Mutating a nanobody against a bacterial response regulator

The target is a response regulator from a bacterial two-component system, and the chain shown may be just one domain of it. The nanobody's site spans helices, a short strand and the adjoining loops, and offers a mixture of charged side chains, hydrophobic side chains and exposed backbone.

Target sequence: MSTEGKKKVLVVEDNPIFSKMLKARLMSAGFEVIIEEDGLTGYNTALKAEPDVILLDLMLPRMDGHKVCRLLKFSSKFQNVPVIILTSRDLEEDAELAKKNGADAFVVKTTRTDVLMGVINTLLSKAELKKNAV

Starting nanobody: QVQLQESGGGLVQSGGSLRLSCAASRNISDFYTMGWYRQAPGNQRELVASIRSSGRTNYVDSVKGRFTISRDIAENTVYLQMNSLNPEDTAVYYCKGKSLIGGEIYDYWGKGTQVTVSS

A model of the two together, with the target as the first chain:
């Protein structure tokens, strides 16, 4: 569990102040972090880098986060990779659509950092158990 | 398991004020919206006020201008300040939170707190 022991987080977020802060917090918690700033590059990077978890904003240039989530979860390769919607957009319709598209959590950006870290760790643990099932 | 706990209910004279509080019993919840509902005897539970994580609020017309919902993000607590109370506000008040986790949407309800407004 040494060389590839760090879990890889893909963050898809176009606000550079927020994404830099989030990257710092995730790296401090022991994660490897990739930042992408639009939905299309986020989707392509998810395919190439095979992250362990994806933090995905809804309001992105080129391809919105609902579409990114749907495309990832339609893929048999990535349908078991946790996708956490992390966004300032807090409509109940967005939470319902996120569920329909297969999102594993819906977290609003004003959520406390310890709560967000708890959600990430819970979903990573669940994904690990699922990956090891027969 | 997440639990919501209301407090601040009681008996008050018409025209008086109360402040209700609702706190999560554990800090592992990620509610994207929280709110207050009320139920008078023989009636269905009805929305009173809600607050989204953005701070955007919604109120039923009968309480607008009299009630204020607010949230303390650091404490994961929602409040309902109730002013200019009248006997029609008498009900059990319930706190509600909604989250999406593990691919499912969950509604979490508190046990309720009684508010009684005497004429």
């Amino acid at each position: 569990m040494s060389t590839e022991g760090k879990k890889k987080v893909l963050v898809v977020e176009d606000n550079p102040i927020f994404s830099k802060m989030l990257k710092a917090r995730l790296m401090s918690a022991g994660f490897e972090v990739i930042i992408e700033e639009d939905g299309l590059t986020g989707y392509n990077t998810a395919l190439k880098a095979e992250p362990d978890v994806i933090l995905l904003d809804l309001m992105l240039p080129r391809m919105d986060g609902h579409k990114v989530c749907r495309l990832l979860k339609f893929s048999s390769k990535f349908q078991n990779v946790p996708v956490i919607i992390l966004t300032s957009r807090d409509l109940e319709e967005d939470a319902e659509l996120a569920k329909k598209n297969g999102a594993d959590a819906f977290v609003v950006k004003t959520t406390r950092t310890d709560v967000l870290m708890g959600v990430i760790n819970t979903l990573l643990s669940k994904a690990e158990l699922k990956k090891n099932a027969v | 398991q997440v639990q919501l706990q209301e407090s601040g209910g009681g008996l008050v004279q018409s025209g008086g004020s109360l402040r209700l509080s609702c706190a999560a019993s554990r800090n592992i919840s990620d509610f994207y919206t929280m709110g207050w509902y009320r139920q008078a005897p023989g009636n269905q539970r009805e929305l009173v006020a809600s607050i989204r994580s953005s701070g955007r609020t919604n109120y039923v017309d009968s309480v607008k201008g009299r009630f204020t919902i607010s949230r303390d993000i650091a404490e994961n607590t929602v409040y309902l300040q109730m002013n200019s109370l009248n006997p029609e506000d008498t009900a059990v008040y319930y706190c509600k939170g909604k989250s999406l986790i593990g691919g499912e949407i969950y509604d979490y309800w508190g046990k309720g707190t009684q508010v009684t407004v005497s004429s």

Residues are numbered sequentially along each chain, not by an antibody scheme, and all mutations are in the binder. At the start, CDR2 meets target D90, V108 and T110, CDR1 rests against E92, A95 and F106, and CDR3 reaches from the helix bearing E96 and K99, across D104 to F106, to V119. All structures and outcomes here come from computation, not from experiment.

The first trial, S29L, is a predicted setback. Binder S29, in CDR1, only grazes target V115, yet with leucine there the nanobody can no longer be placed with confidence. So light a contact does not explain the result, though a branched, nonpolar side chain may suit the nearby target loop poorly.

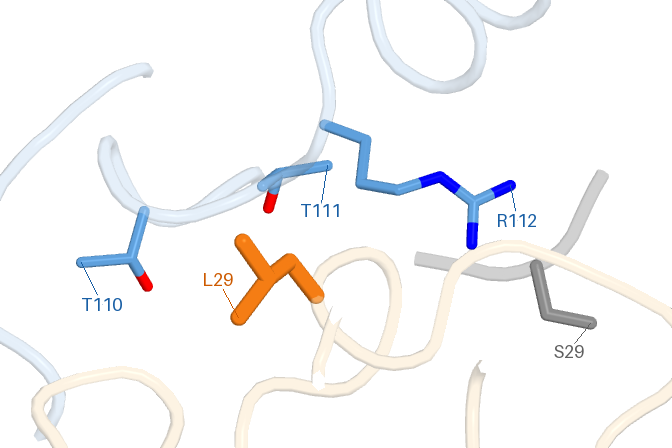
S29L near target T110, T111 and R112, with the variant laid onto the earlier pose, the old side chain gray, the new one orange and target residues blue. Only one of the repeated predictions is pictured each time, with dashes for its possible hydrogen bonds; some don't hold up in repeat predictions, and the text doesn't count them.

With Y32F and I105E together, the complex is predicted to form far less readily. Binder Y32 lies against target E92, A95 and F106, and binder I105 against E96 and K99, but the variant has no reliable pose. A glutamate beside target E96 could be repelled, and the tyrosine hydroxyl could be missed; this trial cannot separate the two.

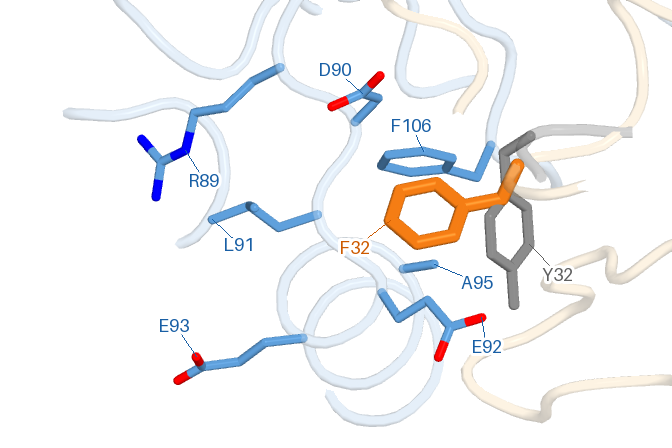
Y32F, superposed on the earlier pose, near target E92, A95 and F106.

According to the model, S53R with E104D probably lowers affinity a great deal. Binder S53, in CDR2, touches target V108 and makes a backbone hydrogen bond to T110, while binder E104, in CDR3, forms a salt bridge with K99. The variant's placement is uncertain. Arginine may crowd the serine's niche, or the shorter aspartate may fall short of the lysine.

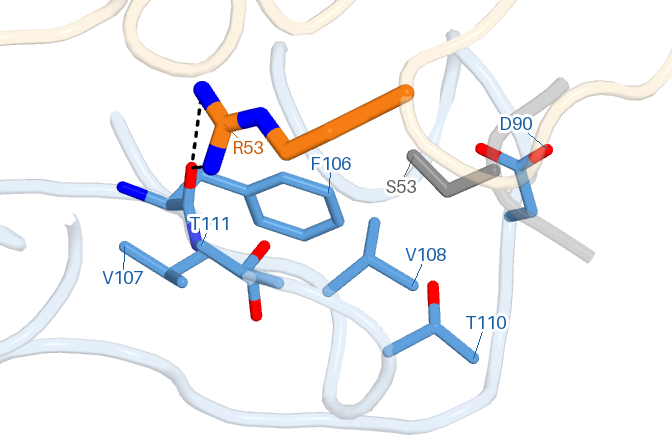
S53R among target D90, V108 and T110.

Y32N is expected to make the nanobody bind much worse. The mutation takes away the CDR1 ring that covers target E92, A95 and F106, and no convincing complex emerges. Presumably a small amide cannot replace that surface in the starting interface.

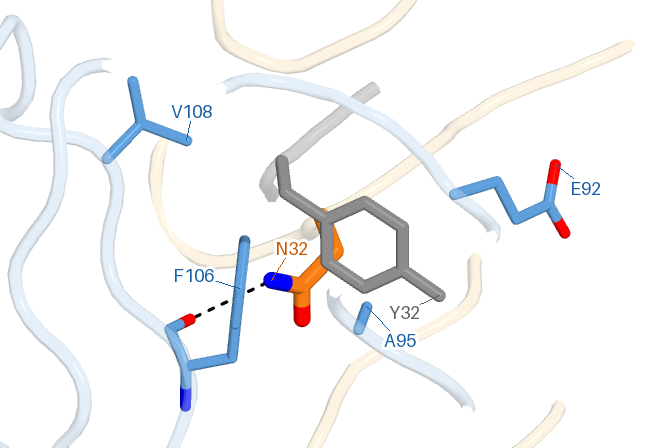
Y32N beside target E92, A95 and F106.

For I105F, the modelled affinity appears far lower than that of the best design so far, still the starting one. The CDR3 isoleucine leans on target E96 and K99, whose side chains have nonpolar stems despite their charged tips. Phenylalanine yields no dependable pose, perhaps because the interface as it stands cannot accommodate the ring.

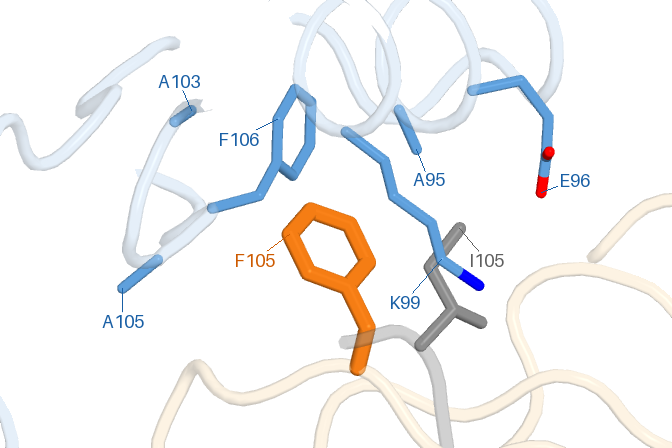
I105F beside target A95, E96 and K99.

Should N27V and G103F be made, recognition is predicted to deteriorate sharply. Binder N27 merely brushes target R112 and V115, whereas binder G103 hydrogen bonds to target D104, backbone to backbone. The variant has no trustworthy placement. Glycine allows conformations that other residues resist, so I suspect a disturbed CDR3, although N27V may contribute.

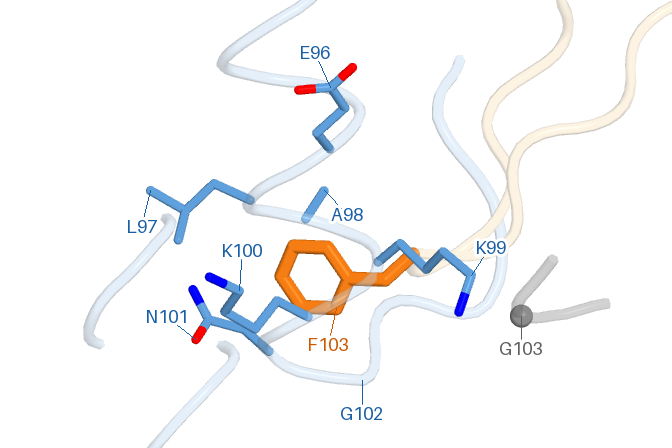
G103F, superposed on the earlier pose, near target E96, K99 and K100.

G102A amounts to a setback in the prediction. Binder G102 also pairs with the backbone of target D104, and adding just a methyl group leaves the pose unresolved. The loop probably needs either glycine's backbone freedom or the close approach it permits.

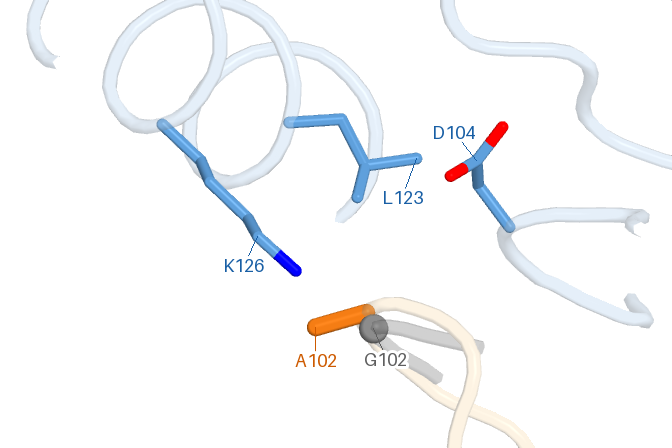
G102A near target D104, L123 and K126.

After E104Y, the complex is expected to form much less readily. Tyrosine cannot keep the salt bridge from binder E104 to target K99, and the model finds no clear binding mode. Along with the earlier variant containing aspartate, this suggests that both the charge and the reach of glutamate matter in the starting design.

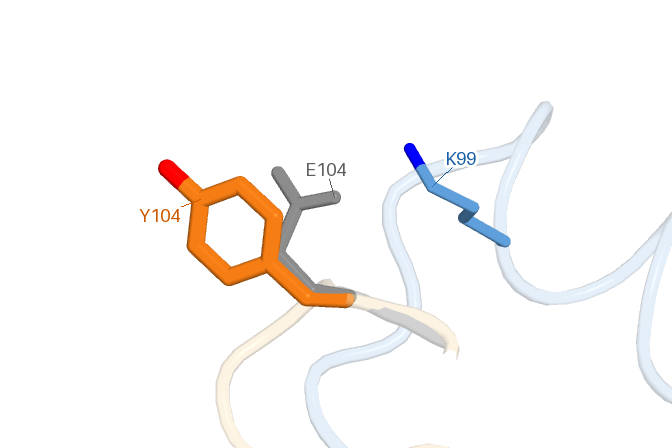
E104Y beside target K99.

By the model's estimate, I101V probably lowers affinity steeply. Binder I101 makes a hydrophobic contact with target V119, and the variant, just one carbon shorter, cannot be positioned reliably. The starting interface may be too marginal to spare even that much packing.

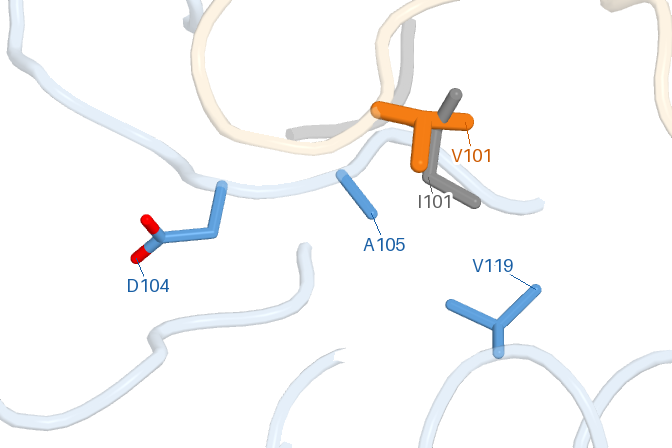
I101V near target D104, A105 and V119.

K98L makes the nanobody a much worse predicted binder. Binder K98, early in CDR3, lies against target E92, with E96 nearby. Leucine gives no settled pose, plausibly because it removes a positive charge facing this acidic stretch of helix.

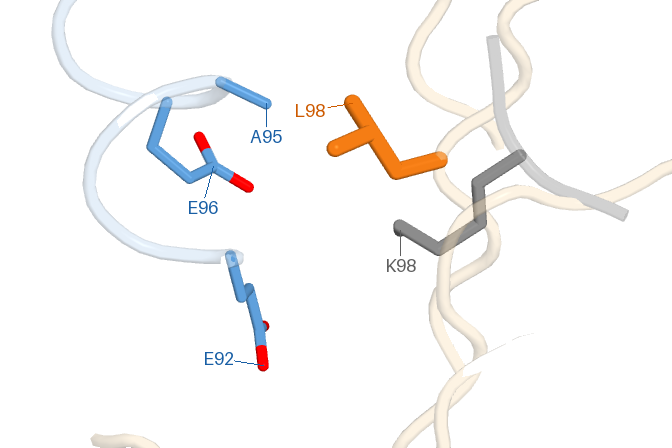
K98L facing target E92, A95 and E96.

For D30W, the computed affinity appears far higher than that of the best design so far. The CDR1 aspartate only skims target V115 and V119, hydrophobic residues with little to offer a carboxylate. Tryptophan settles against V119, and binder S29 gains a hydrogen bond to the backbone of target R112. Covering a nonpolar patch with a large ring is the likely benefit, and it may steady the neighboring loop too. D30W is carried forward.

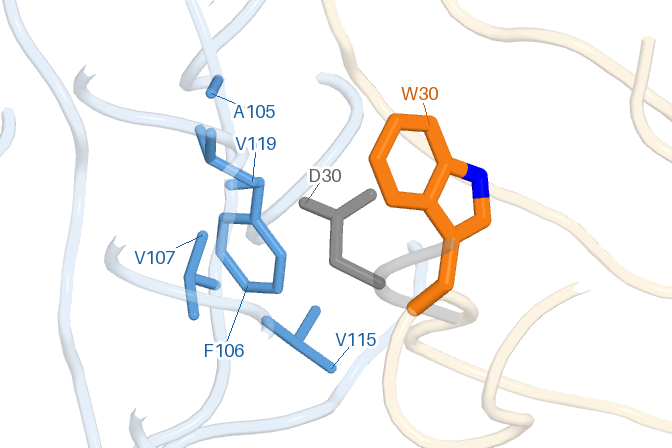
D30W beside target V115 and V119.

If Y32N is made on this new background, predicted recognition again deteriorates badly. The ring's contacts with target E92, A95 and F106 are given up, and no credible pose remains. Apparently binder W30 alone cannot make up for the tyrosine.

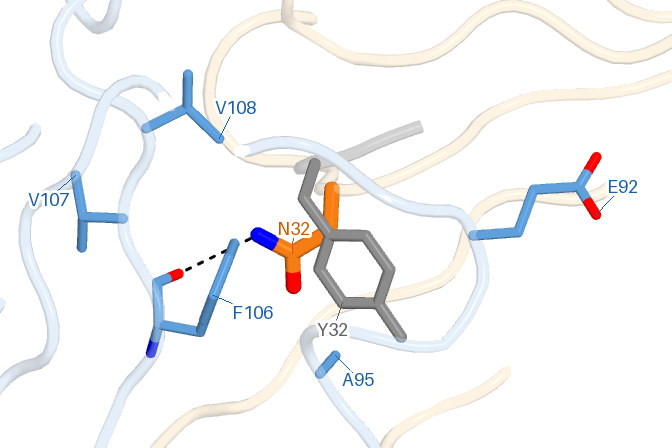
Y32N with target E92, A95, F106 and V108.

T33K comes out as a neutral change in the model. The CDR1 threonine touches target E92; lysine makes a salt bridge to it, and binder K98 gains one as well. Such pairs may only repay the cost of shedding water and ordering flexible side chains. The threonine stays.

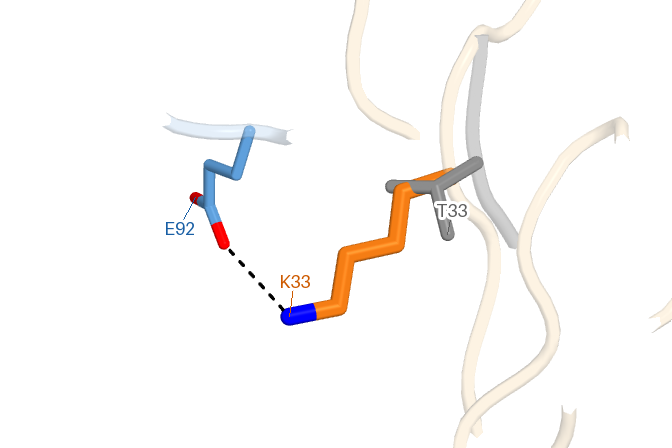
T33K beside target E92.

With S29Q, the complex is predicted to form more readily. By now binder S29 touches target T111, makes a backbone hydrogen bond to it, and bonds to the backbone of R112. Glutamine keeps the T111 packing and hydrogen bonds to the backbones of both T110 and R112, so its longer polar side chain seems to suit this loop. Elsewhere, binder N27 leaves target R112, S53 loses its bond to T110, and S54 trades a backbone bond to D90 for packing. S29Q is kept alongside D30W.

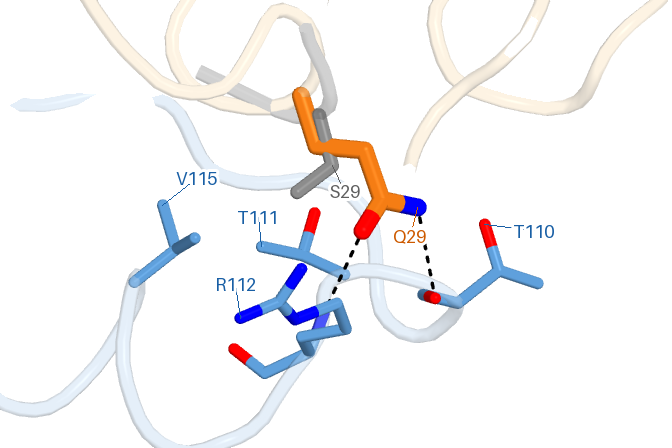
S29Q against target T110, T111, R112 and V115.

The model suggests that L100F with I101L lowers affinity. Binder L100 contacts target A98, K99, A105 and F106; phenylalanine retains these and the backbone bond to F106 while adding A95, A103 and D104. Binder I101 now rests on target L123, and leucine reaches V119 as well. However, binder Y32 loses its packing with target E92, and S54 with D90. Extra bulk in CDR3 may lever the other loops away, though neither mutation can be blamed alone. Both are dropped.

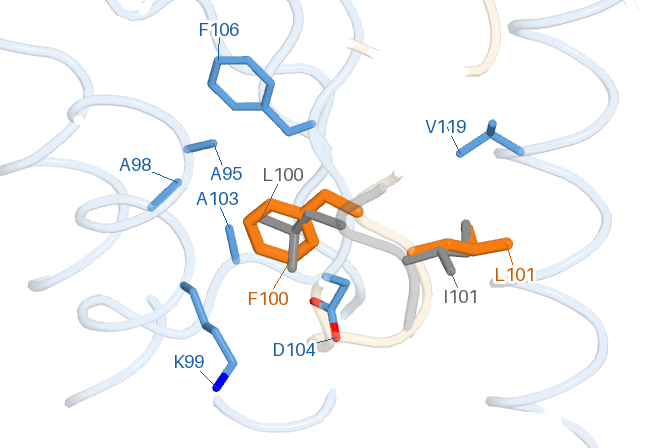
L100F and I101L among target A95, K99, F106 and V119.

Y32N and I105F together are expected to make the nanobody bind better. Asparagine exchanges the tyrosine's packing for a hydrogen bond to the backbone of target F106. Phenylalanine keeps the isoleucine's contacts with target E96 and K99 and extends to A95, which the tyrosine used to touch. Binder Q29 gains contact with target V115, W30 with T122, and R52 bonds to the D90 backbone. In return, binder T33 leaves target E92, and L100 loses A98 and its backbone bond to F106.

Each mutation fared badly alone, so one reading is that shrinking position 32 makes room for a ring at 105. But neither was tried singly with both W30 and Q29 present, and that background may matter too. The pair is carried forward.

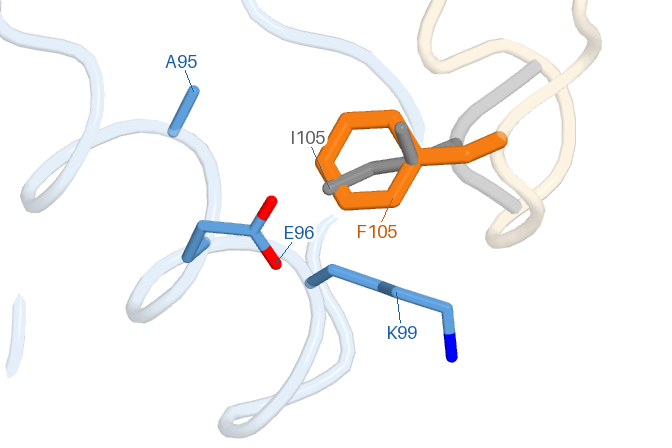
I105F against target A95, E96 and K99.

For G103S with F105L, the predicted affinity appears far below that of the best design so far. Binder G103's backbone bond to target D104 disappears, as does F105's packing against A95, E96 and K99, and neither replacement holds a lasting contact. Binder Q29 loses its hold on target T110, T111 and the R112 backbone, and instead leans on R112. Binder W30 picks up target G118, and L100 regains its bond to F106. Such distant changes suggest that the whole nanobody shifts, and either mutation could be responsible. Neither is kept.

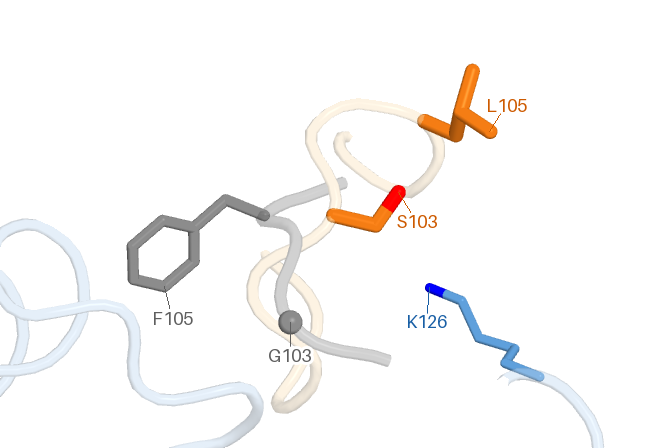
F105L and G103S with target K126, the old binder laid onto the new pose.

The best design overall carries S29Q, D30W, Y32N and I105F. It is predicted to bind far better than the starting nanobody, and its interface is modelled with confidence.

Final nanobody: QVQLQESGGGLVQSGGSLRLSCAASRNIQWFNTMGWYRQAPGNQRELVASIRSSGRTNYVDSVKGRFTISRDIAENTVYLQMNSLNPEDTAVYYCKGKSLIGGEFYDYWGKGTQVTVSS

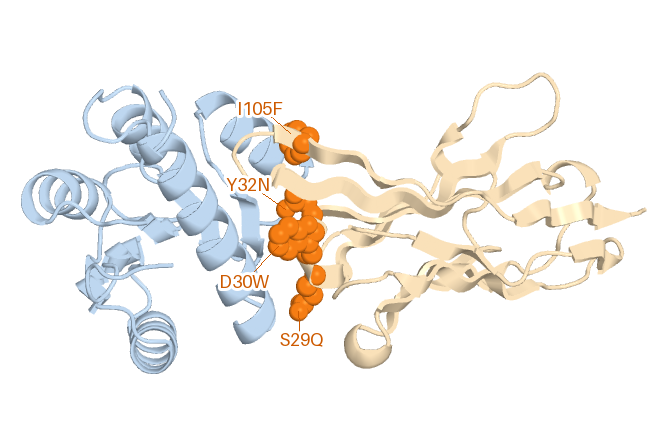
The final complex, with the target pale blue, the binder pale orange and the side chains that differ from the start as orange spheres.

Against this target, the predictions favor a large hydrophobic side chain at binder position 30, where tryptophan covers target V119 and T122, and a polar one at 29, where glutamine reaches the backbone of T110 and R112. They favor phenylalanine at 105, over target A95, E96 and K99, when asparagine at 32 accompanies it and bonds to the F106 backbone. CDR3 does best with leucine at 100 against target K99 and A105, isoleucine at 101 against T122 and L123, and glycines at 102 and 103 along the D104 backbone. The target's acidic D90, E92 and E96 are met by binder R52 and K98, with S53 and S54 hydrogen bonding to D90.

The predictions argue against replacing those glycines, putting leucine at binder 29 or 98, shortening I101, or changing 32 or 105 singly on the backgrounds tried. Binder E104 also seems best left alone, although its salt bridge is not among the final contacts. Extra contacts or salt bridges do not by themselves raise predicted affinity, so each local gain has to be weighed against what the other loops give up.